# Recognition of a Nucleotidyltransferase by a Three-Helix Minibinder

The target is a nucleotidyltransferase from Spirosomataceae; the sequence shown may be one domain of it.

Target sequence: MHTRTINIIRNYFRNKPVRKAYIFGSYARNEQSKDSDLDILVDIDSNENVSLFEFGRMLEDLKELLKVDIDLVAEDGLSKHIKPFIDKDKILIYER

Starting binder design: EEKKYFEQFKKRKKYQRKIYRLHYKFEYEIENGSSKEEISKVAEELLSTLIEYLAEFPPNYGDDPYLFKDLLDFLFSFRKRRR

This is the structural model for those sequences.
């Protein structure tokens, strides 16, 4: 993962209701292909209400900034079956 | 078994990504005064995608489809009032 890409993501989240952001999946394992989505896990500030529109806006903004397909996942939306797989490989890239 | 859950998770996220993008586009076109035809086209694609998603992915997997159900109900009302 390029440092430039990480810095773009970090700068983007500074003014968002995001407490932490992680990379997971193939990009976190350095196993991505040309067609791989960039998987981003976010910890939303519990004091904030994030609407479906705002979530979609962040998704489209990041796609435009990074020029790759983005998968944006809220941490509290993870099932108990999936969370261990993500937690195993996730990499913290942003923390408020 | 664990591979099955992860494959199902990725398919679910692909649908969710499409739903988020279509919903954002829908609101954007309304805010920017797009034609009724353009708005209706996006609304129908979003509705179709939501129906497929909610039929295939039960809520017991920890994702929160509740907001999608509210959106589904809104889009049905939106479609009927335009007729």
């Amino acid at each position: 993962m390029h440092t430039r890409t990480i810095n773009i993501i970090r700068n983007y989240f500074r003014n968002k209701p995001v407490r932490k952001a992680y990379i997971f999946g193939s990009y976190a394992r350095n196993e991505q292909s040309k067609d791989s989505d960039l998987d981003i896990l976010v910890d939303i500030d519990s004091n904030e209400n994030v609407s479906l529109f705002e979530f979609g806006r962040m998704l489209e903004d990041l796609k435009e900034l990074l020029k790759v397909d983005i998968d944006l996942v809220a941490e509290d939306g993870l099932s108990k079956h999936i969370k261990p797989f993500i937690d195993k490989d996730k990499i913290l890239i942003y923390e408020r | 078994e664990e591979k099955k859950y992860f494959e199902q998770f990725k398919k679910r996220k692909k649908y969710q990504r499409k739903i988020y993008r279509l919903h954002y586009k829908f609101e954007y076109e309304i805010e920017n005064g797009s034609s009724k035809e353009e708005i209706s086209k996006v609304a129908e694609e979003l509705l179709s995608t939501l129906i497929e998603y909610l039929a295939e992915f039960p809520p017991n997997y920890g994702d929160d489809p509740y907001l999608f159900k509210d959106l589904l109900d809104f889009l049905f009302s939106f479609r009927k009032r335009r007729r």

Every structure and every binding effect described here is computed, not measured, and any of them may prove mistaken.

## 1. p.Tyr20Gln/p.Tyr24Phe/p.Phe74Tyr

The first trial changes the starting design at two positions in the binder's helix 1 and one in helix 3. The triple mutation p.Tyr20Gln/p.Tyr24Phe/p.Phe74Tyr ranks lower than the start, which remains the best design so far. Neither version is placed on the target with confidence, so no contacts can explain the result. The chemistry differs by position: residue 20 loses its aromatic ring, residue 24 loses only a hydroxyl, and residue 74 gains one. The trial cannot say which change matters.

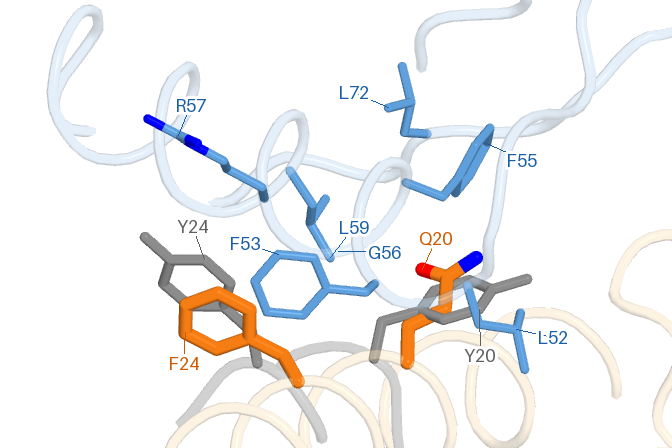
Binder mutations p.Tyr20Gln and p.Tyr24Phe, with old side chains in gray, new ones in orange, and target residues Leu52, Phe53, Phe55, Gly56, Arg57, Leu59 and Leu72 in blue. In every panel, a dashed line is a polar contact in that particular model; only those that persist from model to model count as bonds in the text.

## 2. p.Glu2Asp

Near the start of the binder's helix 1, p.Glu2Asp shortens an acidic side chain by one carbon. Predicted binding is essentially unchanged, and the starting design is kept. The complex still lacks a reliable modelled position, so there are no contacts to compare. The negative charge is preserved, which may be why so little changes.

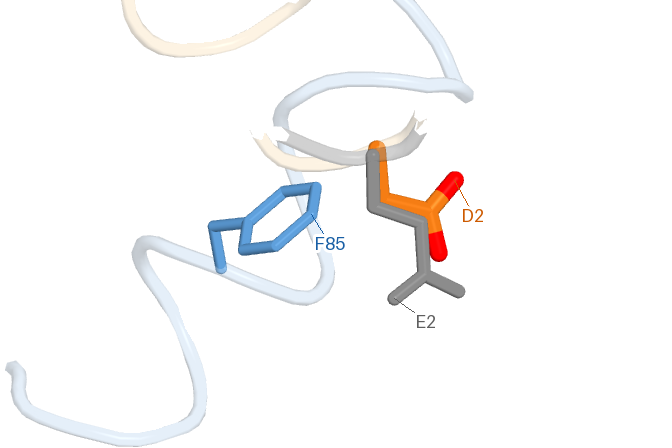
Binder mutation p.Glu2Asp, shown with target residue Phe85.

## 3. p.Tyr20Gln/p.Ile30Val

Here p.Tyr20Gln returns, now paired with p.Ile30Val, also in helix 1. The pair ranks lower than the starting design, which stays the best design so far. Once more the model gives no trustworthy placement before or after. Ile30Val is a small trim between two greasy side chains, whereas Tyr20Gln swaps an aromatic ring for a polar amide. Glutamine at position 20 has now accompanied two lower rankings, though never alone, so suspicion falls on it without proof.

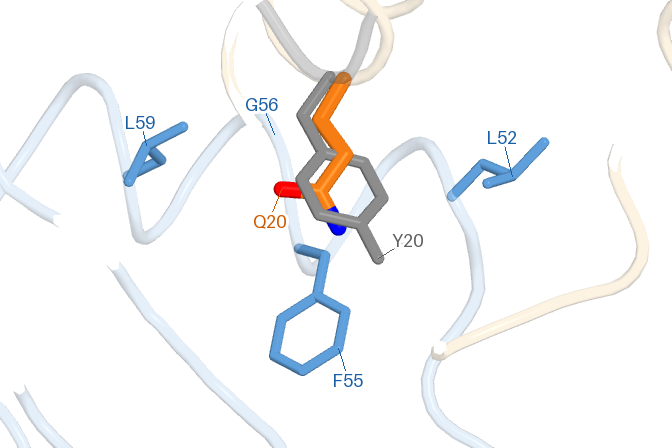
Binder mutation p.Tyr20Gln, shown with target residues Leu52, Phe55, Gly56 and Leu59.

## 4. p.Asp63Arg/p.Tyr66Gln

Both mutations in p.Asp63Arg/p.Tyr66Gln lie in the binder's helix 3, and the first reverses a charge. The double mutant ranks higher than the start and becomes the best design so far. It also settles into a defined modelled complex. The side chain of the binder's Arg63 hydrogen-bonds to the backbone of the target's Val50, while Gln66 makes no lasting contact. The target carries acidic residues nearby, including Glu48 and Asp76, so a positive charge probably suits this region better than a negative one. Because the mutations came together, their shares remain unknown.

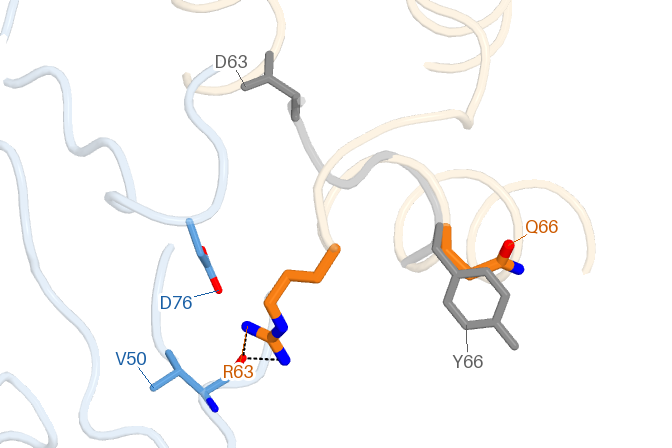
Binder mutations p.Asp63Arg and p.Tyr66Gln, with the old binder laid onto the new pose and target residues Val50 and Asp76 shown.

## 5. p.Tyr24Lys/p.Gly62His

This trial builds on the Arg63/Gln66 design, combining p.Tyr24Lys in helix 1 with p.Gly62His in a binder loop. Predicted binding is reduced, and the mutations are not carried forward. In the best design so far, the binder's Tyr24 lies against the target's Phe53, Gly56, Arg57 and Glu60, while Gly62 has no steady contact. With both mutations, the model no longer places the binder confidently. Replacing an aromatic ring with a charged chain plausibly costs packing against Phe53, but histidine at position 62 could also contribute.

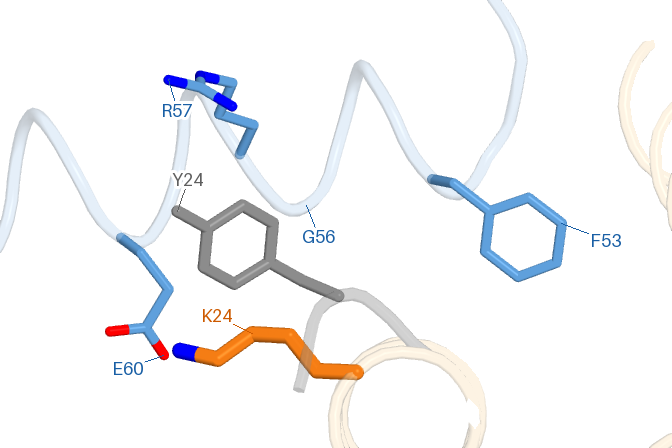
Binder mutation p.Tyr24Lys, shown with target residues Phe53, Gly56, Arg57 and Glu60.

## 6. p.His23Ala/p.Tyr24Phe

Two neighbours in helix 1 change in p.His23Ala/p.Tyr24Phe: one side chain shrinks and the other loses its hydroxyl. Together they are predicted to stabilize the complex, giving a new best design so far. Ala23 still rests on the target's Leu52 and Phe53, as His23 did. Phe24 keeps Gly56, Arg57 and Glu60 but gives up Phe53, which the binder's Phe26 now covers. The binder's Asp70 gains a side-chain hydrogen bond to the backbone of Leu52. Elsewhere, Arg17, Tyr20 and Arg21 each lose a packing contact. Less polar side chains may simply fit better here, though the trial does not separate the two mutations.

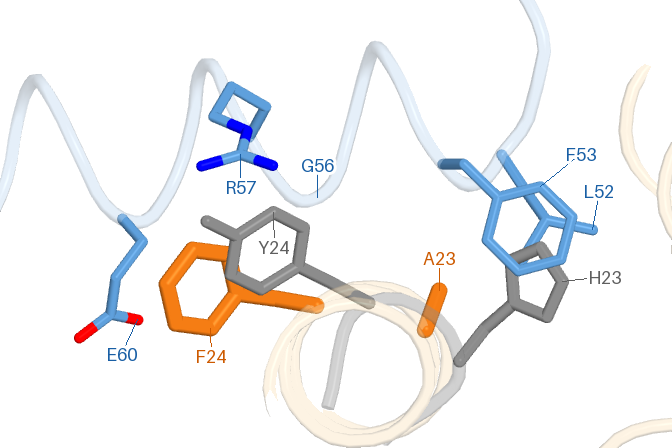
Binder mutations p.His23Ala and p.Tyr24Phe, shown with target residues Leu52, Phe53, Gly56, Arg57 and Glu60.

## 7. p.Tyr5Phe/p.Glu27Thr

Both mutations again fall in helix 1: p.Tyr5Phe near its beginning and p.Glu27Thr further along. The combination ranks lower, so the Ala23/Phe24 design stands. Phe5 packs on the target's His81 just as Tyr5 did. Thr27 still touches Phe53, but the salt bridge between the binder's Glu27 and the target's Arg57 is gone. Losing that charge pairing is a likely contributor. The binder's Arg21 also loses its salt bridge with Asp69, despite new packing on Leu52 by Leu67 and Phe68.

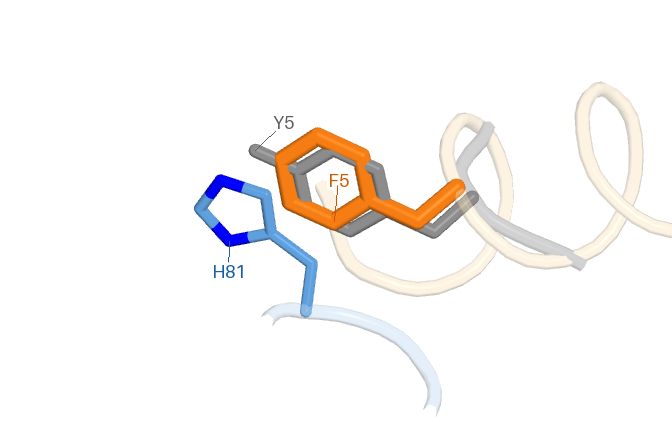
Binder mutation p.Tyr5Phe, shown with target residue His81.

## 8. p.Tyr5Phe/p.Arg12Gln/p.Tyr61Ala

p.Tyr5Phe appears again, this time with p.Arg12Gln in helix 1 and p.Tyr61Ala in a loop, while Glu27 is left intact. The triple mutant ranks higher and is carried forward. The contacts do not explain why. Phe5 keeps its packing on the target's His81, residue 61 has no steady contact in either version, and Gln12 only grazes Gly77, whose backbone Arg12 had hydrogen-bonded. The result does show that phenylalanine at position 5 is compatible with a better ranking, and that the Arg12 hydrogen bond can be given up in this combination.

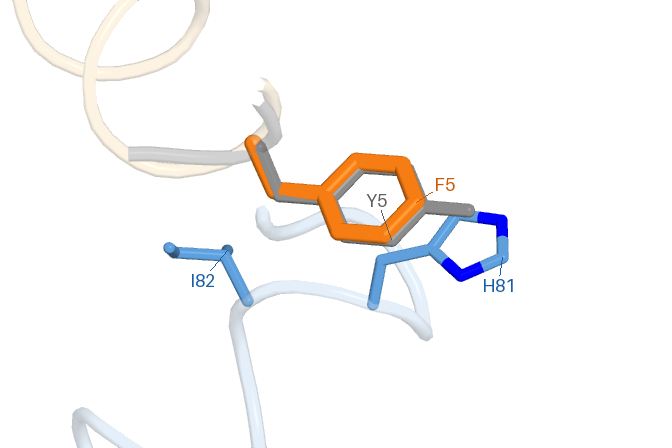
Binder mutation p.Tyr5Phe, shown with target residues His81 and Ile82.

## 9. p.Ala23Met/p.Phe24His

Positions 23 and 24 are revisited with p.Ala23Met/p.Phe24His, which enlarges one side chain and makes the other polar. The pair ranks far lower, and the best design so far is unchanged. Before the mutations, Ala23 packs on the target's Leu52 and Phe53, and Phe24 on Gly56, Arg57 and Glu60. Afterwards the modelled complex loses its defined position altogether. The longer methionine may not fit where alanine sits, but the histidine is an equally open suspect.

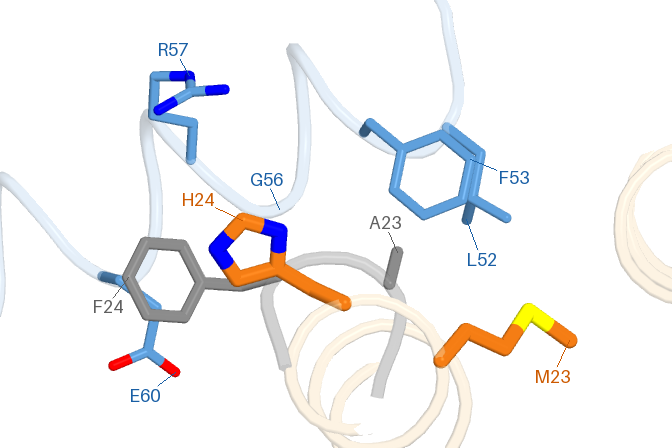
Binder mutations p.Ala23Met and p.Phe24His, shown with target residues Leu52, Phe53, Gly56, Arg57 and Glu60.

## 10. p.Arg21Ser

A single mutation in helix 1, p.Arg21Ser, removes a long, positively charged side chain. Predicted binding stays about the same, and Arg21 is retained. It forms a salt bridge with the target's Asp69 but also lies near the positively charged Lys63. Ser21 does little more than brush Leu59. Attraction to one neighbour and repulsion from the other may roughly cancel, which would make the arginine dispensable.

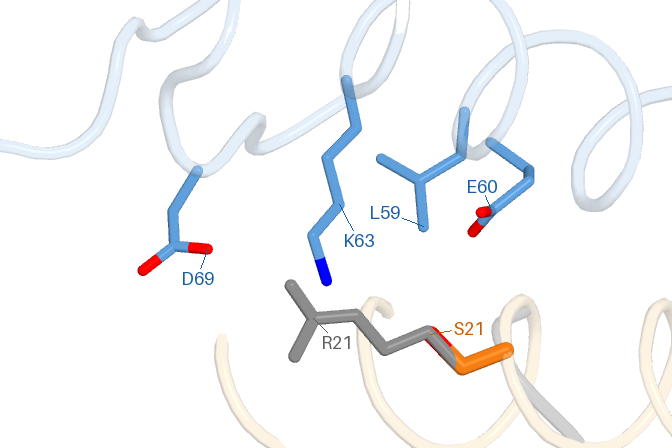
Binder mutation p.Arg21Ser, shown with target residues Leu59, Glu60, Lys63 and Asp69.

## 11. p.Phe5Ser/p.Ala23Phe/p.Asp70Met

This trial joins p.Phe5Ser and p.Ala23Phe in helix 1 with p.Asp70Met in helix 3. A large drop in rank follows, and none of the three is kept. In the best design so far, Phe5 packs on the target's His81, Ala23 on Leu52 and Phe53, and Asp70 on Ser51 and Leu52, with a side-chain hydrogen bond to the backbone of Leu52. The triple mutant has no dependable placement. Three contact positions change at once, so the loss cannot be divided among them, though a bulky residue at position 23 has again accompanied a large drop.

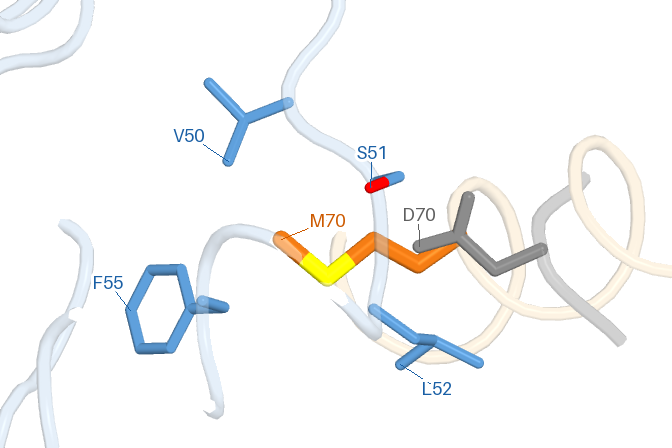
Binder mutation p.Asp70Met, shown with target residues Val50, Ser51, Leu52 and Phe55.

## 12. p.Phe5Tyr/p.Arg17Tyr

In helix 1, p.Phe5Tyr restores the original tyrosine while p.Arg17Tyr removes a positive charge. The pair is predicted to destabilize the complex severely, leaving the best design so far as it was. The binder's Arg17 forms salt bridges with the target's Asp37 and Asp71, and a neutral tyrosine cannot replace them. That is the likelier source of the damage, although Phe5Tyr is present too. No confident arrangement survives in the model.

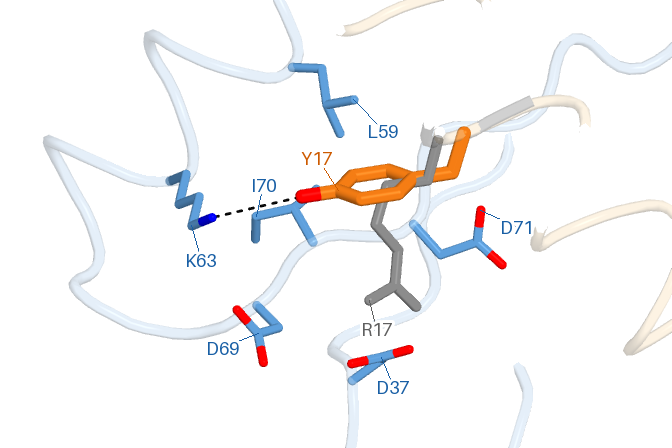
Binder mutation p.Arg17Tyr, shown with target residues Asp37, Leu59, Lys63, Asp69, Ile70 and Asp71.

## 13. p.Phe5Tyr/p.Tyr20Phe

p.Phe5Tyr is now paired with p.Tyr20Phe, so one helix 1 residue gains a hydroxyl and another loses one. The double mutant ranks lower and is set aside, but this time the binder keeps a defined position. Tyr5 still packs on the target's His81, and Phe20 still covers Leu52, Phe55 and Leu59. The direct contacts therefore do not account for the result. Changes appear elsewhere: Ala23 and Asp70 lose packing on Leu52, while Arg63 gains a salt bridge with Asp76.

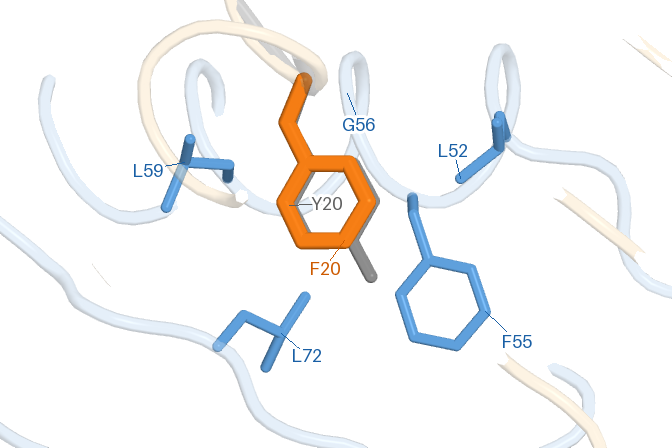
Binder mutation p.Tyr20Phe, shown with target residues Leu52, Phe55, Gly56, Leu59 and Leu72.

## 14. p.Glu31Trp/p.Arg63Lys

p.Glu31Trp, late in helix 1, is combined with p.Arg63Lys in helix 3. Predicted binding is reduced, and both original residues stay. Glu31 forms a salt bridge with the target's Arg57, while Trp31 finds no lasting partner. At position 63, arginine and lysine alike make only marginal contact with Asp76 and Gly77. The lost charge pair at position 31 is a reasonable, unproven explanation.

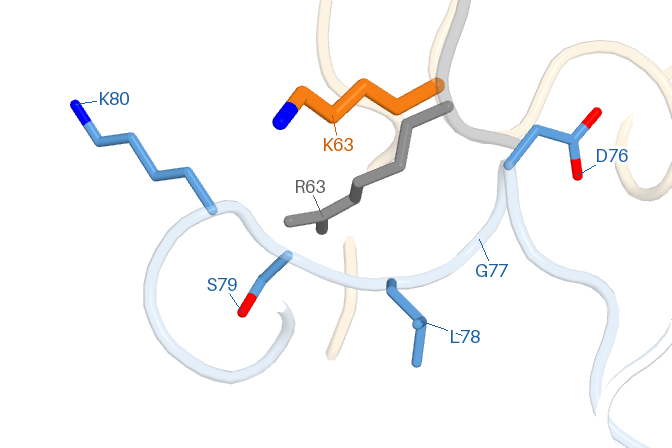
Binder mutation p.Arg63Lys, shown with target residues Asp76, Gly77, Leu78, Ser79 and Lys80.

## 15. p.Asp64Ile

In helix 3, p.Asp64Ile replaces a charged side chain with a greasy, branched one. The single mutation ranks far higher and sets a new best design so far. Asp64 had no steady contact with the target. Ile64 packs on Ile44, Phe55, Ala74 and Asp76, and its backbone hydrogen-bonds to Asp76. A hydrophobic side chain probably suits this largely nonpolar patch much better than a charged one. Arg63 also gains a side-chain hydrogen bond to the backbone of Asp45. The salt bridge from Glu31 to Arg57 disappears, so that pairing is not essential to a high ranking.

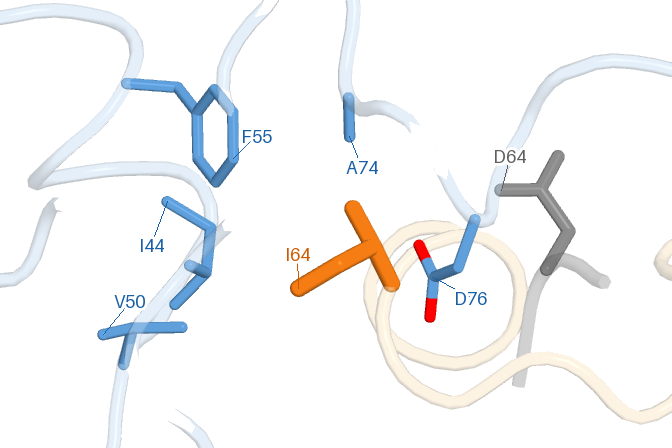
Binder mutation p.Asp64Ile, with the old binder laid onto the new pose and target residues Ile44, Val50, Phe55, Ala74 and Asp76 shown.

## 16. p.Tyr20Gln

Made on the Ile64 design, p.Tyr20Gln is tested by itself in helix 1. It ranks far lower, and Tyr20 is kept. The tyrosine packs on the target's Phe55, Leu59 and Leu72. Gln20 still touches the first two, but replaces its packing on Leu72 with a side-chain hydrogen bond to that residue's backbone. The polar amide probably covers this greasy surface less well than the aromatic ring. Arg63, at a distance, also loses its hydrogen bonds to the backbones of Asp45 and Glu48.

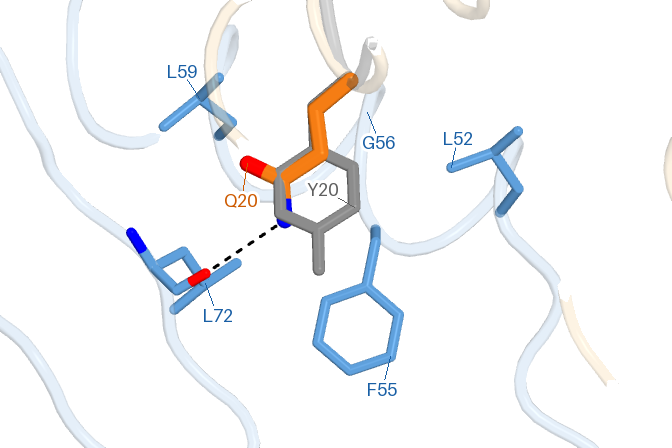
Binder mutation p.Tyr20Gln, shown with target residues Leu52, Phe55, Gly56, Leu59 and Leu72.

## The best design overall

The Ile64 design is the best overall. It ranks far above the start, with a confidently modelled interface, and carries p.Tyr5Phe, p.Arg12Gln, p.His23Ala, p.Tyr24Phe, p.Tyr61Ala, p.Asp63Arg, p.Asp64Ile and p.Tyr66Gln.

Final binder design: EEKKFFEQFKKQKKYQRKIYRLAFKFEYEIENGSSKEEISKVAEELLSTLIEYLAEFPPNAGRIPQLFKDLLDFLFSFRKRRR

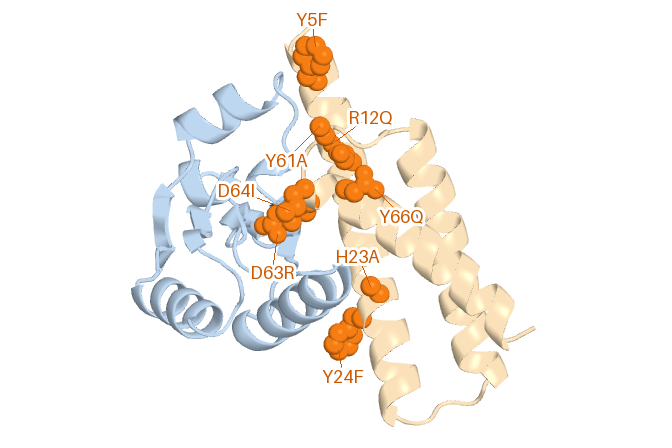
The whole final complex, with the target in pale blue, the binder in pale orange, and the side chains that differ from the start as orange spheres.

## What this target wants from a binder

The predictions favor a hydrophobic helix 1 face with positive charges beside it. Phe5, Phe6 and Phe9 cover the target's Phe24, Val73, Leu78, His81, Ile82 and Phe85. Lys13 pairs with Asp39, and Arg17 with Asp37 and Asp71. Replacing Arg17 with tyrosine accompanies a large loss, though only alongside another mutation, whereas Arg21 appears dispensable.

Position 20 favors an aromatic ring: glutamine ranks lower in all three trials, including one where it stands alone. The case for tyrosine over phenylalanine there is unsettled. Alanine at 23 and phenylalanine at 24 belong to the best design. Larger residues at 23, and lysine or histidine at 24, appear only in lower-ranked combinations. Glu27 is worth keeping for its salt bridge with Arg57, again with some doubt.

On helix 3, the clearest lesson is a hydrophobic residue at 64, facing Ile44, Phe55 and Ala74. Arginine at 63 suits the nearby backbone and acidic surroundings, while Leu67, Phe68 and Leu71 cover the stretch from Val50 to Phe53. What the predictions advise against is a polar side chain at position 20 or a buried charge at 64, and, more tentatively, bulk at 23 or the loss of positive charge at 17.